# A nanobody at the helix and strands of HypA

Where a helix runs beside a β-strand, a binder meets several kinds of chemistry at once. Nonpolar side chains favor burial, charged ones need water or a partner, and exposed backbone offers hydrogen bonds only at particular angles. Such a site is the problem here, on the hydrogenase maturation factor HypA from a Calditrichota bacterium. All structures and changes in binding come from a computational model that evaluates predicted interfaces, and none is measured.

Target: MHEMSIAMNILDIVERTAQVNGAAAVKDIFIDVGALAGVMIPSLEFGLEVAKRNTRARLAAIHIREIEGRGRCPTCGGTFPMGFYIEPCPQCEDSYLSMTSGNELRVREIEVEKN

Starting nanobody: QVQLQESGGGLVMTGGSLRLSCAVSGRTFSVDIIAWFRQAPGKEREFVSGMLWNLDVPYSADSVKDRFTISRDKTKNTVYLQMNSLKPEDTAVYYCAAGSLLSGGGLSDPSAYDYWGQGTQVTVSS

Modelled complex:
């Protein structure tokens, strides 16, 4: 359900983009999804395949790139891979990482076919 | 952590124009939708116009789509609402709001937006 709602919003945006640009079809949809975003990528892919039916994107290739979770320690200033929302700094006692990437979901690029 | 500050409101005559600005500051890596809402006295907050921050893809309510244009300047981290052909019905406090596609909420729904500005008053007189 959550991924389906996200997919429907993405396809509404894709269709508007195609319409504004006078595009005959959408060729490719590029999406960035953060590893810590709480999104099941296979579910999002399925939702997008369903949502793109009966649109100018019905034949579009969907490209999902997973963005690594990363965080910065406020004590030492180091940056580290971050696999969990609450994660200790690997170098500092009693410090926790502040997430700097991995909680994204965005449409990075839409490629269209004119006429 | 994201902070939004509106400006550009004021008093304008019917048929006039105003450009609102929304300065966006703070950590923005998780924000990809930004919108203007408005609230007139005694009414609920209503969607005006929004856009994807990354792709410059606008979206507007039917009632304003021919008169209002949303745009942004990524180098200044600023979003604009150009309001033309203003009517007394457009009188409201205008709010800038920012959110994420992760919410899954409708793009015109206030619940899709986690961050809100303080608002700027627009008054349209006869």

Residues are numbered sequentially along each chain, without antibody conventions. Each round makes substitutions in the reference, the leading nanobody at that point.

## Round 1: Leu52→Ile

Leu52, in the binder's CDR2, rests against target Ile13 and Val107. Isoleucine scores above it, and the variant becomes the reference. Ile52 retains only Ile13, while binder Val57 gains target Arg16 and binder Leu55 loses Ile110. Branching nearer the backbone may seat the loop better against the helix.

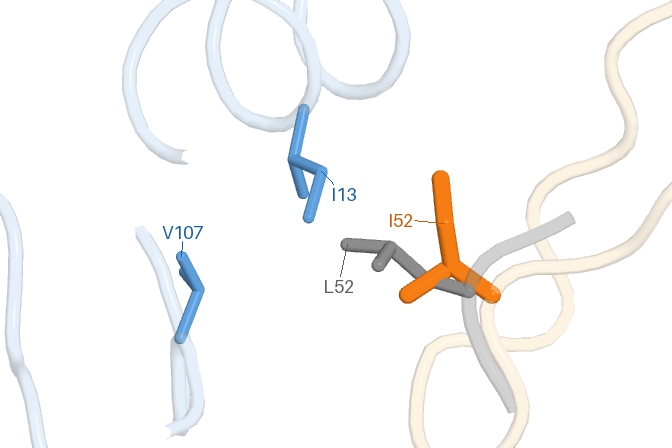
Leu52→Ile beside target Ile13 and Val107, with the old side chain gray, the new one orange and target residues blue. These views use one predicted model apiece and draw its polar contacts as dashes; a bond that most other predictions lack is treated as absent in the text.

## Round 2: Asp56→Glu/Gly105→Asn

Asp56 in CDR2 has no lasting target contact, while Gly105 in CDR3 hydrogen-bonds through its backbone to target Asn9. The pair is predicted to boost binding, and both substitutions enter the reference. Glu56 remains unengaged, Asn105 keeps the bond, and binder Phe29 loses target Asn103. These contacts neither explain the gain nor assign it to one substitution.

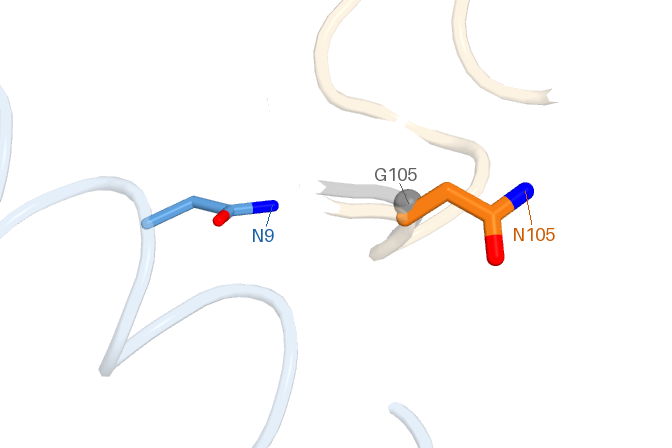
Gly105→Asn beside target Asn9.

## Round 3: Asn54→Tyr

Asn54 in CDR2 hydrogen-bonds to the backbone of target Val107. The tyrosine variant underperforms in silico. Its ring lies against target Arg106 and it hydrogen-bonds to that residue instead, apparently a poor exchange for a short polar link to the strand.

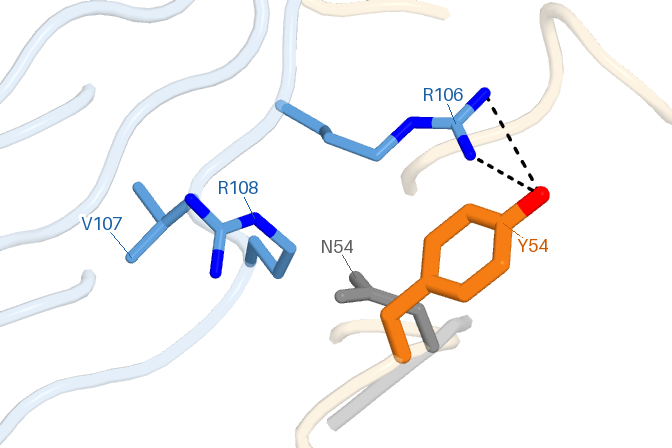
Asn54→Tyr with target Arg106, Val107 and Arg108.

## Round 4: Ile52→Trp/Leu101→Ile

Ile52 touches target Ile13, and Leu101 in CDR3 bridges target Ile13 and Leu105. Replacing both is expected to reduce affinity sharply. Trp52 still meets Ile13 and Ile101 adds target Asn9 and Ile10, but binder Gly104 loses its backbone bond to Asn9. Either the bulky indole or the altered branching could be displacing CDR3.

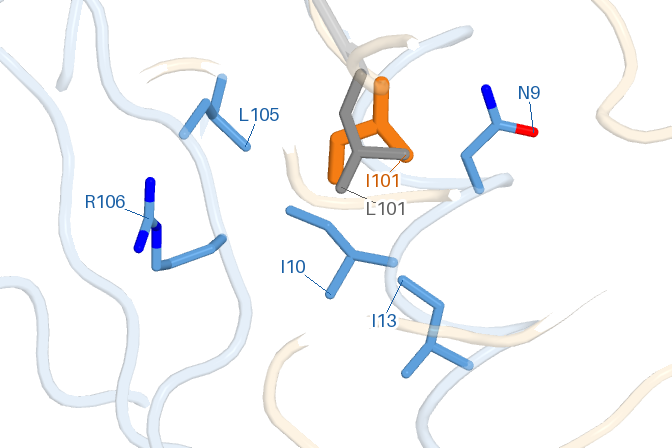
Leu101→Ile among target Asn9, Ile10, Ile13, Leu105 and Arg106.

## Round 5: Leu102→Phe/Ser103→Gly

In CDR3, Leu102 contacts target Ala37, Asn103 and Leu105 and makes a backbone hydrogen bond to His2, which binder Ser103 only grazes. This variant scores far below the reference. Phe102 lies against Ala37, Val39 and Leu105 without the His2 bond, and Gly103 has no stable contact. Binder residues 104 and 105 also release Asn9, suggesting that one or both substitutions rearrange the loop.

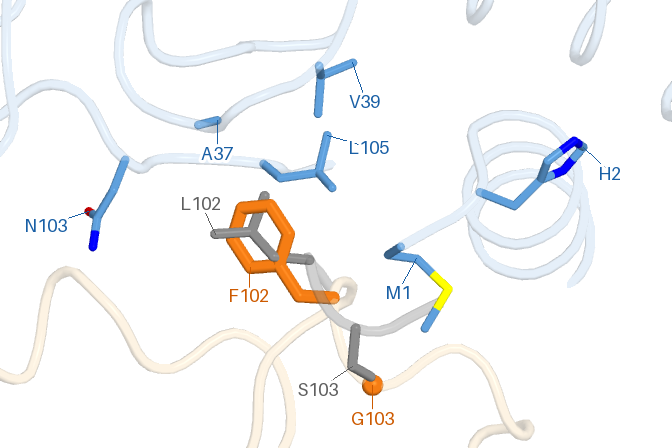
Leu102→Phe/Ser103→Gly near target His2, Ala37, Val39, Asn103 and Leu105.

## Round 6: Leu107→Glu

Binder Leu107, in CDR3, brushes target Asn9, Asp12 and Ile13. Glutamate is predicted to diminish binding greatly. It forms a salt bridge with target Arg16, and binder Asn54 gains a bond to the Arg108 backbone, but the new carboxylate sits near Asp12. Repulsion and the loss of nonpolar cover probably outweigh the gains.

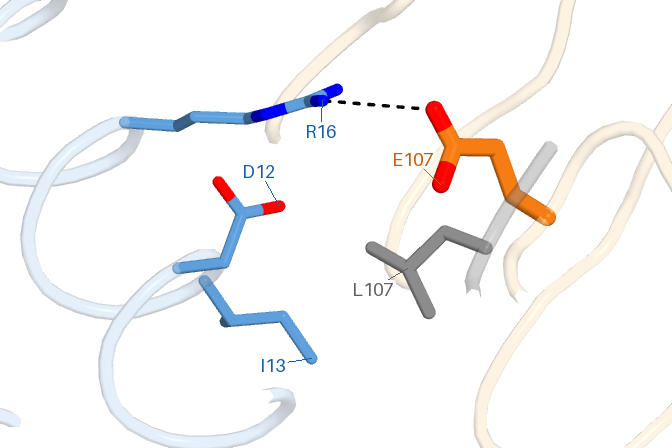
Leu107→Glu with target Asp12, Ile13 and Arg16.

## Round 7: Ser103→Tyr

Binder Ser103 has only a glancing contact with target His2. With tyrosine there, the design scores below the reference. The ring likewise just skims His2, so the added bulk finds no new partner, though the contacts show no clear cause for the decline.

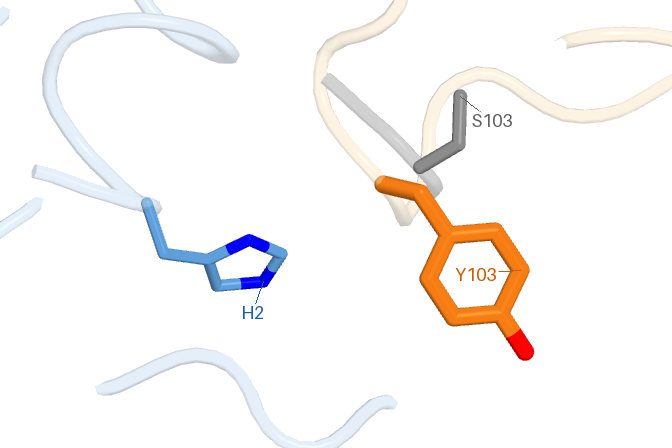
Ser103→Tyr beside target His2.

## Round 8: Gly104→Phe

The backbone of binder Gly104 hydrogen-bonds to target Asn9. Phenylalanine underperforms by a wide margin in silico. The bond survives and the ring adds contact with Asn9, so the cost may lie in loop shape: glycine allows backbone angles that strain other residues.

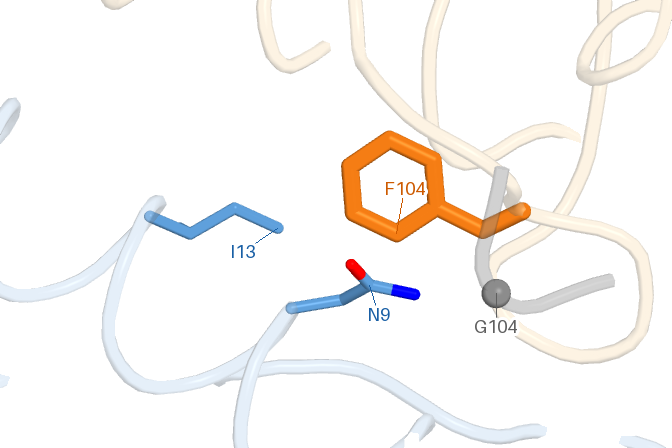
Gly104→Phe near target Asn9 and Ile13, with the old binder superposed on the new pose.

## Round 9: Leu55→Tyr/Leu107→Val

Leu55 in CDR2 leans on target Val107, while binder Leu107 lightly meets Asn9, Asp12 and Ile13 of the helix. Together the substitutions are expected to reduce affinity severely. The model cannot place this variant reliably, leaving its contacts unknown and neither change singled out.

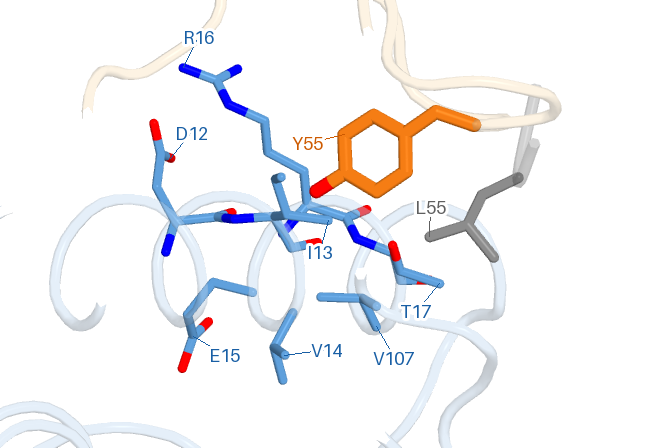
Leu55→Tyr near target residues Asp12 to Thr17 and Val107, with the variant superposed on the earlier pose.

## Round 10: Ser30→Pro

Ser30 in CDR1 makes faint contact with target Asn103. Proline scores about level with it, and the reference stands. The faint contact persists, while binder Phe29 loses its backbone bond to target Arg106. Proline's rigidity might offset that loss.

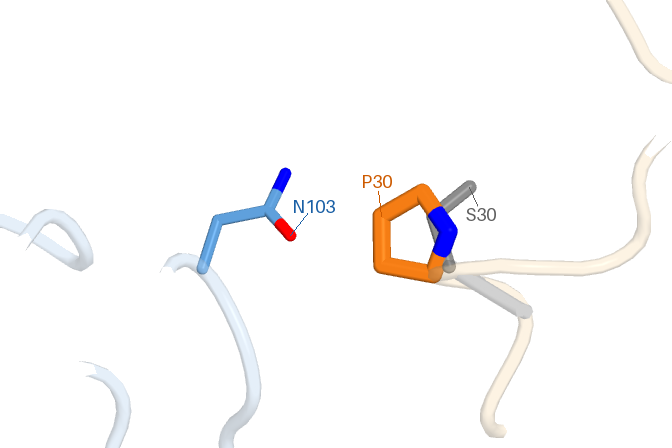
Ser30→Pro beside target Asn103.

## Round 11: Gly104→Pro

Binder Gly104 again starts with its backbone bonded to target Asn9. Proline is predicted to diminish binding. It touches target His2 and gives up the bond, consistent with its restricted backbone and missing amide hydrogen. As with phenylalanine, losing glycine's flexibility is a plausible cost.

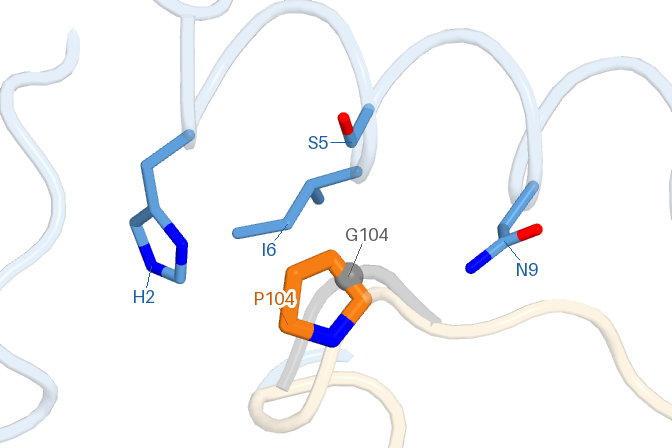
Gly104→Pro with target His2, Ser5, Ile6 and Asn9.

## Round 12: Leu55→Ile/Leu102→Phe

Binder Leu55 contacts target Val107, and binder Leu102 sits against Ala37, Asn103 and Leu105, its backbone bonded to His2. The double variant scores far below the reference, and no dependable binding geometry emerges. Phe102 has now featured in two steep predicted declines, which casts suspicion on it, although it is never tested alone.

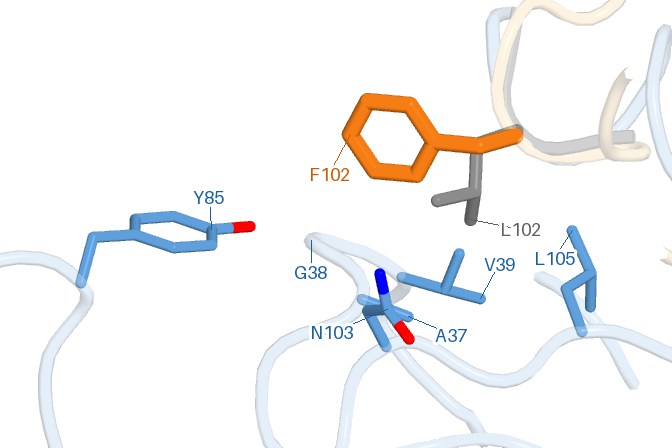
Leu102→Phe near target Ala37, Gly38, Val39, Tyr85, Asn103 and Leu105.

## Round 13: Ser30→Thr/Val31→Tyr

In CDR1, Ser30 skims target Asn103 and Val31 skims Arg106. Predicted binding is essentially unchanged, so neither substitution is kept. Neither new residue settles on the target, although binder Asn54 gains a bond to the Arg108 backbone. Both positions appear peripheral.

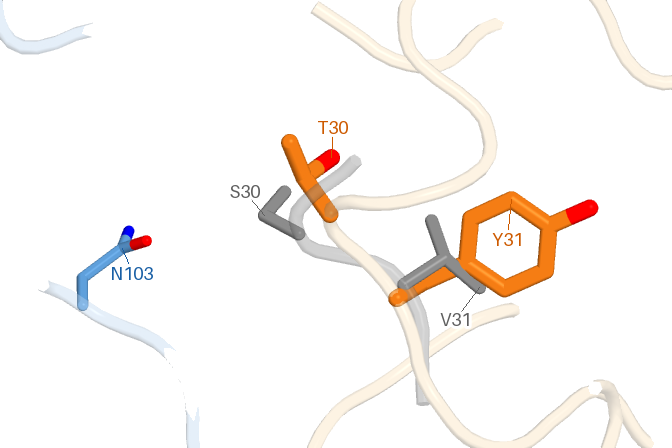
Ser30→Thr/Val31→Tyr near target Asn103.

## Round 14: Asp32→Glu/Leu101→Val

Asp32 in CDR1 forms a salt bridge with target Arg106, and binder Leu101 spans target Ile13 and Leu105. The combination underperforms in silico. Glu32 preserves the bridge, but Val101 no longer reaches Ile13 and binder Gly104 loses Asn9. That bond also disappears in the Ile101 variant, so β-branching may disturb CDR3, though both tests include a second substitution.

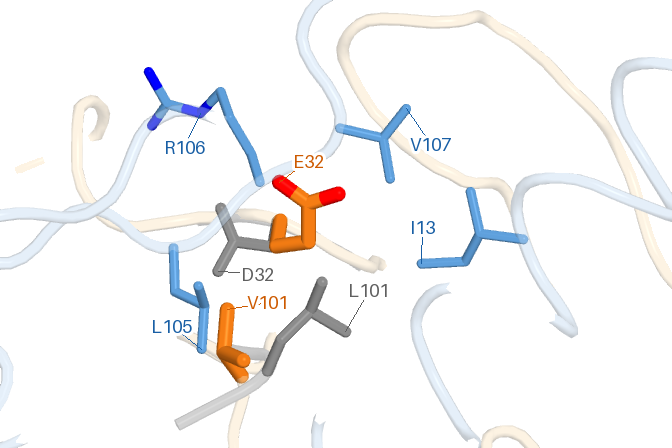
Asp32→Glu/Leu101→Val with target Ile13, Leu105, Arg106 and Val107.

## Round 15: Tyr59→Leu

Tyr59 in CDR2 lies along target Arg16. Leucine is expected to reduce affinity. It still touches Arg16, while binder Phe29 gains target Asn103 and Glu104 and binder Asn54 bonds to the Arg108 backbone. A flat aromatic ring probably suits arginine's guanidinium group better than an aliphatic chain does.

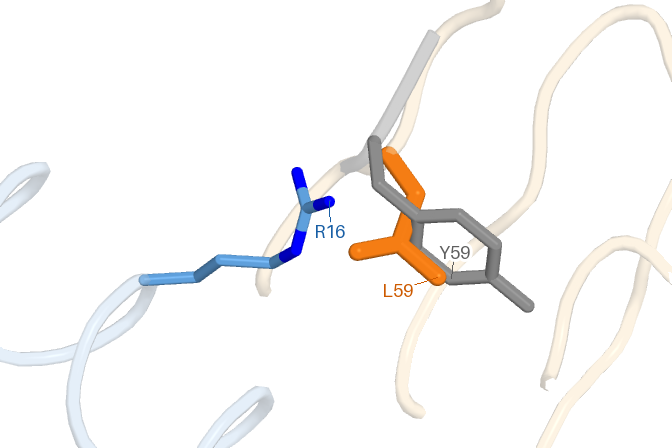
Tyr59→Leu beside target Arg16.

## Round 16: Asp32→Ser

Binder Asp32 is paired by charge with target Arg106. Serine outperforms it in silico and joins the reference. Ser32 hydrogen-bonds to the backbone of target Leu105, and binder Phe29 gains contact with Glu104. A small hydroxyl may fit closer to the strand, and cost less to strip of water, than either carboxylate.

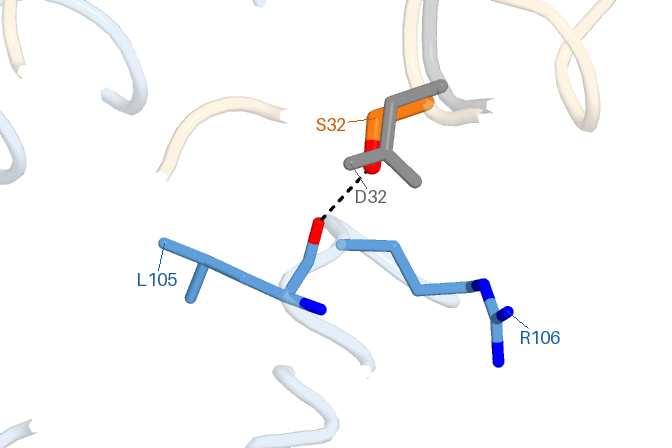
Asp32→Ser with target Leu105 and Arg106.

## Round 17: Leu102→Val/Gly104→His

Binder Leu102 touches target Ala37 and Leu105, and the backbones of binder residues 102 and 104 bond to His2 and Asn9, respectively. The variant scores below the reference. Val102 merely grazes target Ile6, His104 contacts and hydrogen-bonds to Ser5, and binder Ser103 takes up a backbone bond to Asn9. The loop seems to shift along the helix, through either substitution or both.

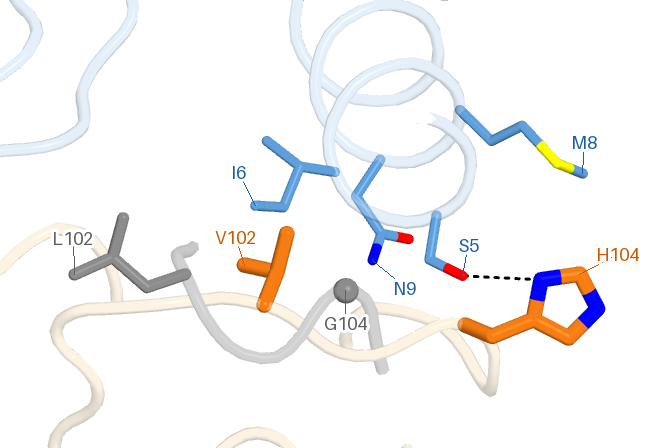
Leu102→Val/Gly104→His near target Ser5, Ile6, Met8 and Asn9, with the old binder superposed on the new pose.

## The resulting design

The best design overall comes from round 16 and carries Asp32→Ser/Leu52→Ile/Asp56→Glu/Gly105→Asn. It scores far above the starting nanobody, and its interface is predicted with confidence.

Final nanobody: QVQLQESGGGLVMTGGSLRLSCAVSGRTFSVSIIAWFRQAPGKEREFVSGMIWNLEVPYSADSVKDRFTISRDKTKNTVYLQMNSLKPEDTAVYYCAAGSLLSGNGLSDPSAYDYWGQGTQVTVSS

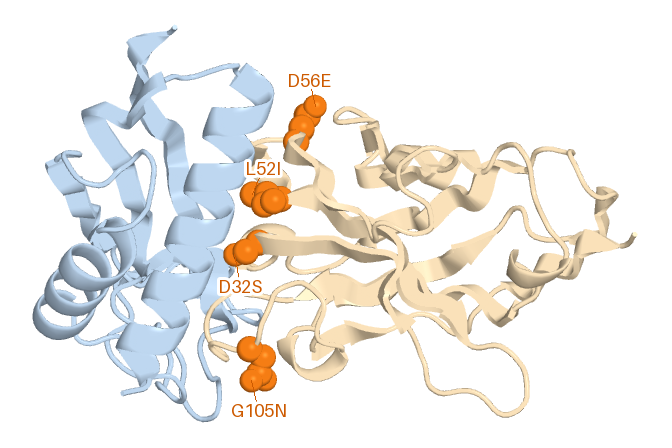
The final complex, with the target pale blue, the binder pale orange and side chains that differ from the start as orange spheres.

## What the predictions favor at this site

The nonpolar surface around target Ile13, Thr17, Ala37, Leu105 and Val107 appears to want medium-sized aliphatic partners: isoleucine at binder position 52 and leucine at 55, 101 and 102. The case for those leucines rests on paired substitutions. Target Arg16 favors tyrosine over leucine at binder position 59.

Along the target strand, the predictions favor small polar side chains that reach the backbone, with binder Ser32 bonding to Leu105 and Asn54 to Val107. Binder Phe29, never varied, covers target Met99 to Ser101 and Glu104. On the helix, the CDR3 backbone at positions 102, 104 and 105 engages target His2 and Asn9, and glycine is preferred at 104. Binder positions 30 and 31 look tolerant.

The changes to avoid are aromatic bulk at binder positions 54, 103 and 104, proline at 104, and a negative charge at 107, close to target Asp12. In these models, an added contact or salt bridge is no guarantee of a better fit.